Designing a nanobody against the GldM C-terminal domain protein of Hanstruepera

The target is a gliding motility-associated protein GldM C-terminal domain-containing protein from Hanstruepera, and the sequence here may be just one domain of it.

Target sequence: MKLSLFAVLLFLSLNVFAQEEITNCEVTLTKEAFLQKPIPDSCFGLSVDEIPPKIRSFKIKFRKHPSISLHGNQLNGLGKNYLKMTPVGDYITIFDIKLLEESNIKPPKSIVIEIVSKKE

Starting nanobody: QVQLVESGGGSVQAGGSLRLSCAASGSISSIYRMGWYRQAPGKQRELVAAIYNDGRIIYADFVKGRFTISRDNAKNTVYLQMNSLKPEDTAVYYCKAEKRTENVEDPFEIYWGQGTQVTVSS

Here is the predicted structure of the unmutated complex.
């Protein structure tokens, strides 16, 4: 086994382990964009031809409020109220994402959304 | 815990300049991003500028090259140089610091300063 091939295999192994331990998606969204689609398609690392997977459920954490469980890629009435109370510059965290169907596309372990004003 | 001490606000005539400072102290080793936000009466708080620990900088569109954010790592201080000030820049300016955590539900701790008033008269 040549040294260069051994080094490539080690590099690939380390990257896989590190990616699985710290993988998250960080985005900025206006409240309007977030309300329309809480989990953005960009968080799935899609190829040009790939269709984003459908969402069965996820958990969401607004600052100063308990986390809530949601179905589909949408907010319920409580989540909409928490969004109203979220100031610009605060973060919302989405986690425990479960897909509706089996998929080769893995969801991120978490999504961190900074709420920005419309003029961003 | 992180403490933020803001200074440099005040009153100026239109076209003038101000330099805001935000000194961070306490448990500052894991600060990921620092930035400036502003809020005028009756308006939403909005981002002005931010600087990341890797040196990346972002500005709001309304800045249009008039403001410059910078960081002095030795002093753990972030500055906002504000030039060509306009009456619409009148607002309370807030410093924000963000630390990473290992908590999946709450991956950032955020800290706000108390704010400093900037008033630009015509």
């Amino acid at each position: 086994m040549k040294l260069s091939l051994f080094a490539v295999l080690l590099f690939l192994s380390l990257n896989v382990f590190a990616q699985e331990e710290i993988t998250n998606c960080e985005v900025t969204l206006t409240k309007e964009a977030f309300l329309q689609k809480p989990i953005p398609d960009s968080c799935f690392g899609l190829s040009v031809d790939e269709i984003p997977p459908k969402i069965r459920s996820f958990k969401i954490k607004f600052r100063k409020h308990p986390s809530i469980s949601l179905h589909g890629n949408q907010l319920n009435g409580l989540g909409k109220n928490y969004l109203k109370m979220t100031p610009v510059g605060d973060y919302i965290t989405i986690f425990d994402i479960k897909l509706l169907e089996e998929s080769n596309i893995k969801p991120p372990k978490s999504i961190v959304i900074e709420i920005v004003s419309k003029k961003e | 815990q992180v403490q933020l001490v803001e200074s440099g606000g005040g009153s100026v005539q239109a076209g003038g300049s101000l330099r805001l400072s935000c000194a961070a102290s306490g448990s500052i080793s894991s600060i990921y991003r620092m930035g400036w936000y502003r809020q005028a009466p009756g308006k939403q708080r909005e981002l002005v500028a931010a600087i990341y620990n890797d040196g990346r900088i972002i500005y709001a569109d309304f800045v249009k090259g008039r403001f410059t954010i910078s960081r002095d790592n030795a002093k753990n201080t972030v500055y906002l140089q504000m030039n060509s000030l306009k009456p619409e820049d009148t607002a309370v300016y807030y410093c924000k610091a963000e630390k990473r955590t290992e908590n999946v539900e709450d991956p950032f701790e955020i800290y706000w300063g108390q704010g400093t008033q900037v008033t630009v008269s015509s």

The site lies mostly on the target's strands, which carry aromatic Y91 and F95, aliphatic V112 and acidic E26 and E114, with R63 and S67 in loops. Residues are numbered sequentially along each chain, without an antibody numbering scheme. Every structure and effect described here comes from computation, and none has been measured.

What does I110Y do in the nanobody's CDR3 loop? The model cannot place the starting design reliably on the target, so I110 has no known partners.

Result: The mutation is predicted to be deleterious. The mutant's placement is also uncertain, leaving no contacts to explain the loss.

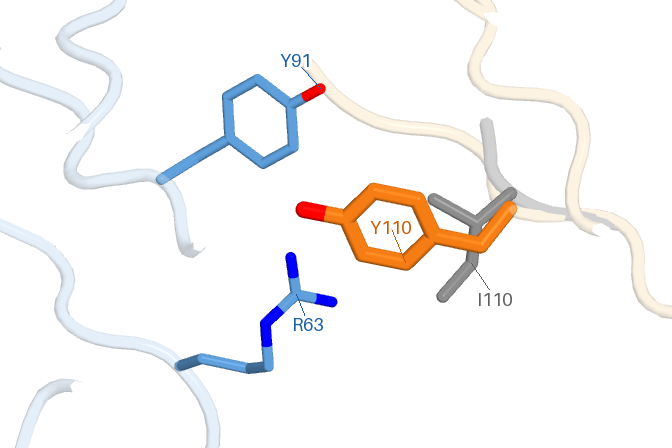
I110Y near target R63 and Y91, with the old binder laid onto the new pose; in the close-ups, the old side chain is gray, the new one orange and target residues blue. Each close-up shows one of several predicted models, with close polar atoms joined by dashes; a bond that most other predictions lack is treated as absent in the text.

How does the starting design respond to P107L/I110K? Neither of these CDR3 residues has trustworthy contacts beforehand.

Result: Predicted binding is weaker. No dependable arrangement emerges, and the effect of removing the proline cannot be separated from that of adding a charge.

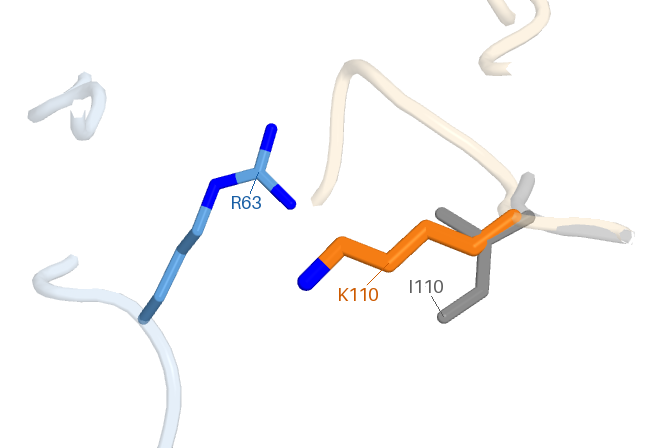
I110K beside target R63, with the old binder laid onto the new pose.

What about R33K/E105D, which keeps both charges? R33 is in CDR1 and E105 in CDR3, and their partners in the starting design are unknown.

Result: This mutant is less likely to bind, by the model. Its position on the target is unresolved, and so is the cause.

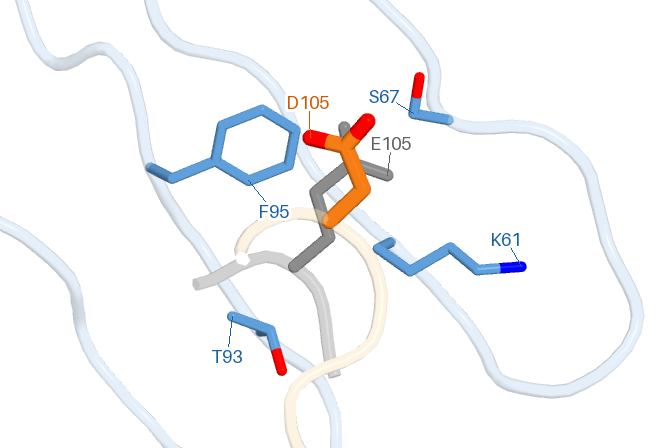
E105D with target K61, S67, T93 and F95.

Does F108Y, which adds a hydroxyl to a CDR3 ring, make a difference? What F108 touches is uncertain.

Result: The change is predicted to be neutral, and the starting design stays. Neither ring gives a well-defined complex.

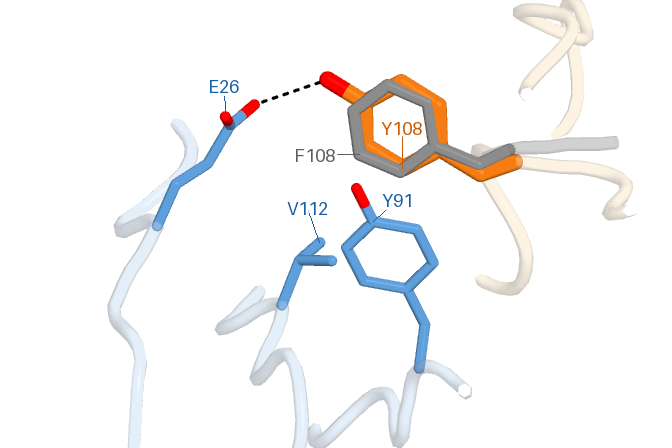
F108Y with target E26, Y91 and V112.

What happens with E98L/I110L? Leucines replace a CDR3 acid and an isoleucine, both without established contacts.

Result: Predicted binding is about the same, so the pair is not kept. The model does now place the nanobody, with L98 against target Y91 and L110 against target R63, D90 and Y91. A plausible set of contacts need not mean an improvement.

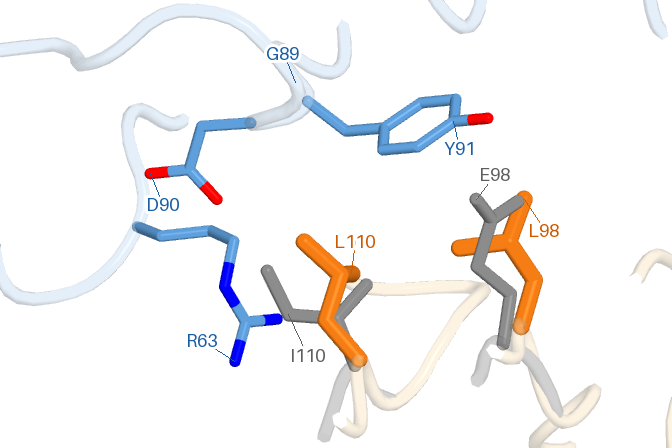
E98L/I110L with target R63, G89, D90 and Y91.

How does F108I fare? It exchanges the CDR3 ring, still without defined partners, for a smaller, branched side chain.

Result: It is predicted to be beneficial and gives the best design so far. I108 rests on target Y91 and V112. A compact aliphatic group probably fits this hydrophobic patch more easily than phenylalanine or tyrosine does.

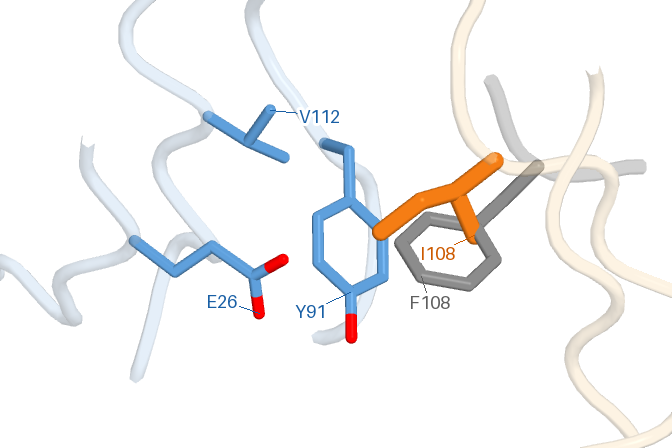
F108I with target E26, Y91 and V112.

With I108 in place, what does E98D/V104P do to CDR3? E98 lies against target Y91 and hydrogen-bonds to it, while V104 touches target F95.

Result: Predicted binding is stronger, and both mutations are carried forward. D98 and P104 keep their predecessors' contacts. Elsewhere, binder R56 gains a salt bridge to target E26, binder E105 a hydrogen bond to target S67, and binder P107 trades target T93 for R63. Hydrogen bonds from binder R45 to the target V88 backbone and from the binder E105 backbone to target T93 disappear. The shorter acid, the stiffer proline or both may settle the loop differently.

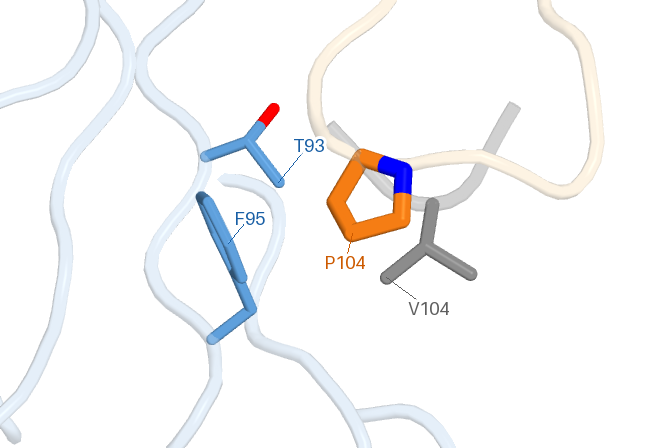
V104P with target T93 and F95.

What is the effect of R33K alone? In the best design so far, CDR1's R33 hydrogen-bonds to target Y91 and forms a salt bridge with target E114.

Result: By the model, the mutant is less likely to bind. K33 keeps both interactions, and binder Y32 and Y52 gain packing with target Y91 and E26, respectively. The contacts do not account for the decline.

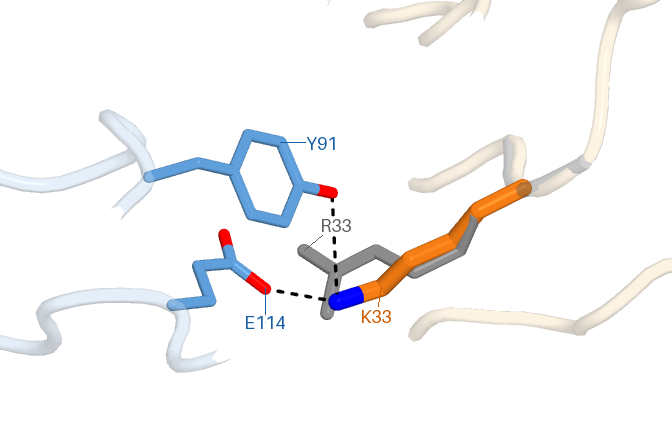
R33K with target Y91 and E114, the old binder laid onto the new pose.

What follows from R33V/I108E? R33 engages target Y91 and E114. I108 now sits against target R63 and Y91, with its backbone hydrogen-bonded to R63.

Result: Predicted binding is far weaker, and the model no longer settles on a complex. Valine cannot form the salt bridge, and glutamate puts a charge where a hydrophobic group sat. Either could be responsible.

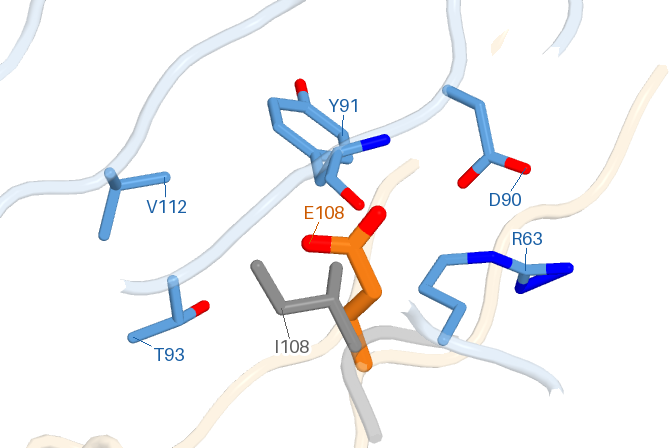
I108E laid onto the earlier design's pose, with target R63, D90, Y91, T93 and V112.

How do the tryptophans of R33W/P104W affect the design? They replace the CDR1 arginine that reaches target Y91 and E114 and the CDR3 proline on target F95.

Result: The pair is predicted to be strongly deleterious, with no reliable placement. Added bulk, the missing charge or an altered loop shape might each contribute.

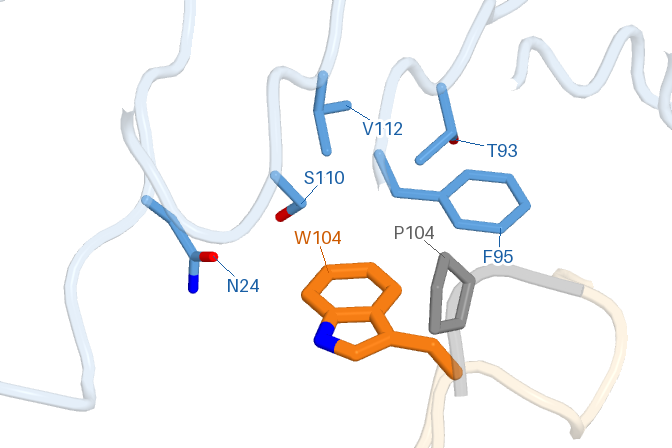
P104W laid onto the earlier design's pose, with target N24, T93, F95, S110 and V112.

What if the CDR3 isoleucines change together, as I108L/I110F? Both touch target R63 and Y91, and I110 also meets target D90.

Result: The model finds this mutant much less likely to bind and cannot position it with confidence. Both replacements are hydrophobic, which suggests that shape matters at one or both positions.

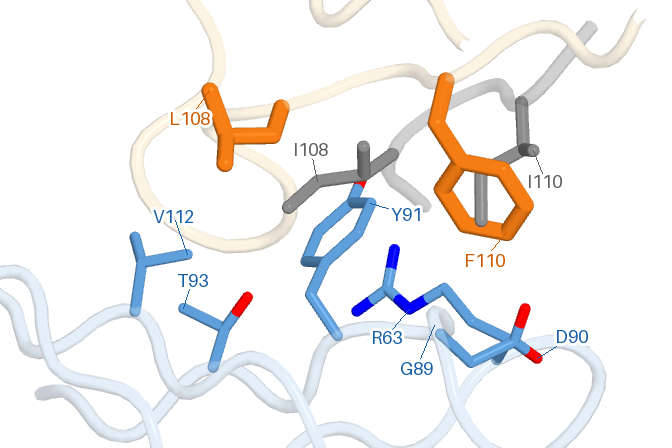
I108L/I110F with target R63, G89, D90, Y91, T93 and V112.

And I110T on its own? Threonine is branched like the isoleucine lying against target R63, D90 and Y91, but is smaller and polar.

Result: Predicted binding is much weaker. T110 only grazes target G89 and Y91. Binder I108 picks up target V112 but loses its packing and backbone hydrogen bond with target R63. Isoleucine at 110 therefore seems both to cover this surface and to hold nearby I108 in place.

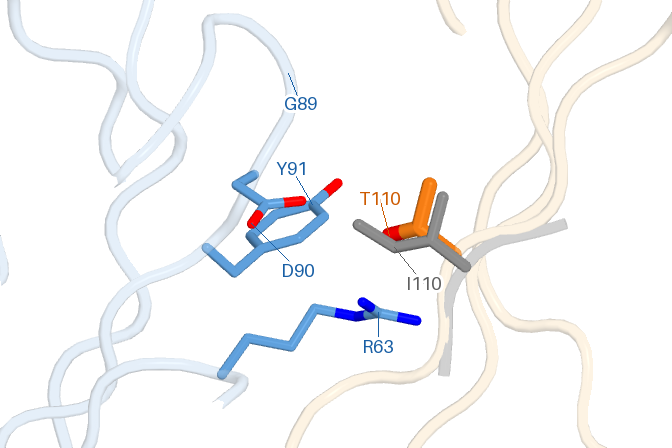
I110T with target R63, G89, D90 and Y91.

What does Y52R do in CDR2? Y52 makes only glancing contact with target E26.

Result: The mutant is more likely to bind, by the model, and becomes the best design so far. R52 lies against target E26 and forms a salt bridge with it, while binder R56 loses its own bridge there. Binder Y32 gains packing and a hydrogen bond with the same acid, and binder K96 replaces R33 in hydrogen-bonding to target Y91. A long, positive side chain probably suits this acidic area better than tyrosine.

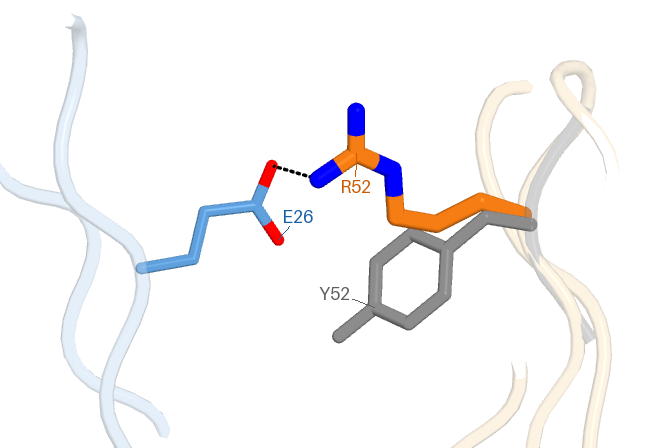
Y52R beside target E26.

How does this design take I108W? I108 contacts target R63, Y91 and V112 and has its backbone hydrogen bond to R63.

Result: The mutation is predicted to be highly deleterious. W108 keeps those partners, but the nanobody shifts. Binder Y32 and R33 gain contacts with target Y91, and R33 with the target G89 backbone. Meanwhile binder Y37, Q44 and K96 lose theirs with target E114, S117 and G89, respectively. The large ring may fit only by displacing the rest of the interface.

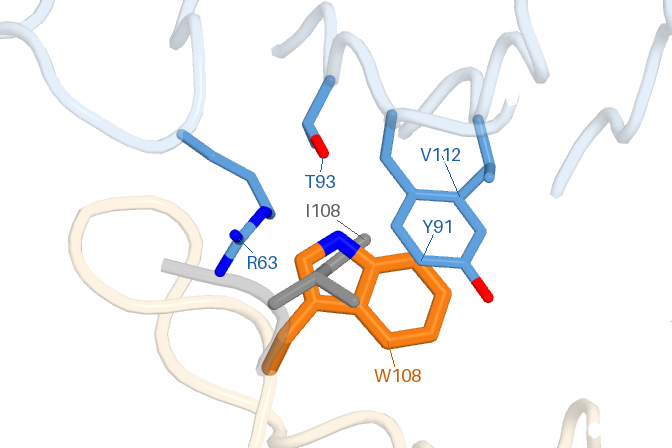
I108W with target R63, Y91, T93 and V112.

What comes of P104G/I110V, which makes both CDR3 residues smaller? P104 rests on target F95, and I110 on target R63, D90 and Y91.

Result: Binding is predicted to be far weaker, and the complex becomes uncertain. Glycine may loosen the loop and valine may cover too little surface, though this mutant cannot tell the two apart.

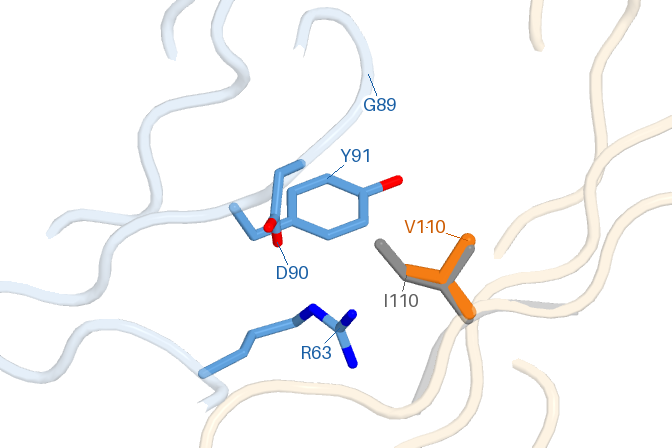
I110V laid onto the earlier design's pose, with target R63, G89, D90 and Y91.

What does E105W change? This CDR3 glutamate hydrogen-bonds to target S67 and lies alongside target F95.

Result: By the model, the mutant is far less likely to bind, and it has no dependable placement. Although F95 is aromatic, this spot appears to prefer a slender side chain that can accept a hydrogen bond from S67.

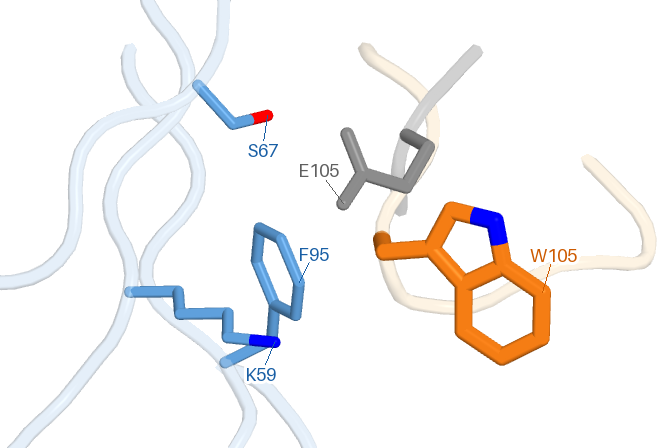
E105W with target K59, S67 and F95.

How does the CDR1 pair Y32L/R33K fare? Y32 touches and hydrogen-bonds to target E26, and R33 has a salt bridge to target E114.

Result: The pair is predicted to be beneficial and is kept. The nanobody shifts, with L32 contacting target E26, Y91 and V112, and K33 lying against target E114 while retaining the salt bridge. Binder R52 moves its bridge from target E26 to E114 and meets target T28, and binder N53 hydrogen-bonds to target E26. Because R33K was predicted to be deleterious earlier, lysine's effect may depend on L32 or R52, or the leucine may outweigh its cost.

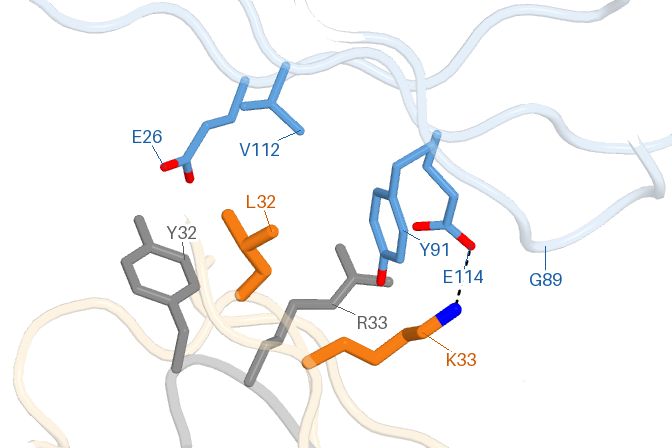
Y32L/R33K with target E26, G89, Y91, V112 and E114.

This mutant is the best design overall. It carries Y32L/R33K/Y52R/E98D/V104P/F108I, its interface is modelled with confidence, and its predicted binding is far stronger than that of the starting design.

Final nanobody: QVQLVESGGGSVQAGGSLRLSCAASGSISSILKMGWYRQAPGKQRELVAAIRNDGRIIYADFVKGRFTISRDNAKNTVYLQMNSLKPEDTAVYYCKADKRTENPEDPIEIYWGQGTQVTVSS

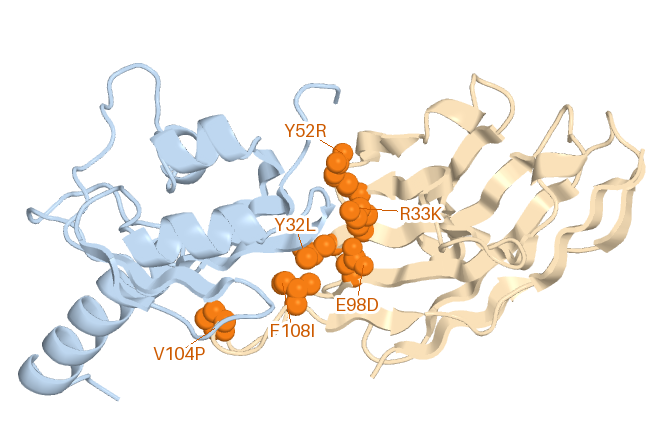
The whole final complex, with the target pale blue, the binder pale orange and side chains that differ from the start as orange spheres.

What, then, does this target want from a binder? The predictions favor medium-sized aliphatic side chains over target Y91, V112 and R63. Isoleucine at binder 108 reaches all of these and hydrogen-bonds to R63 through its backbone, supported by isoleucine at 110 and leucine at 32. Around this core, binder D98 hydrogen-bonds to target Y91, binder P104 and E105 cover target F95, E105 also bonds to target S67, and binder P107 rests on target K61 and R63.

For the target's acids, the predictions favor long, positive side chains. Binder R52 pairs with target E114 and E120, binder K33 with target E114, and the unmutated binder R100 with target E26. Binder N53 and R56 add hydrogen bonds to target E26 and T28, respectively. Only F108I and Y52R show a predicted benefit on their own, since the other retained mutations arrive in pairs.

The predictions argue against aromatic rings at binder 108, tyrosine or threonine at 110, and tryptophan at 105. With less certainty, because the evidence comes from double mutants, they also disfavor losing the positive charge at 33, putting glycine or tryptophan at 104, and placing a charge at 108 or 110. Even a swap as mild as arginine to lysine needs to be judged together with its neighbors.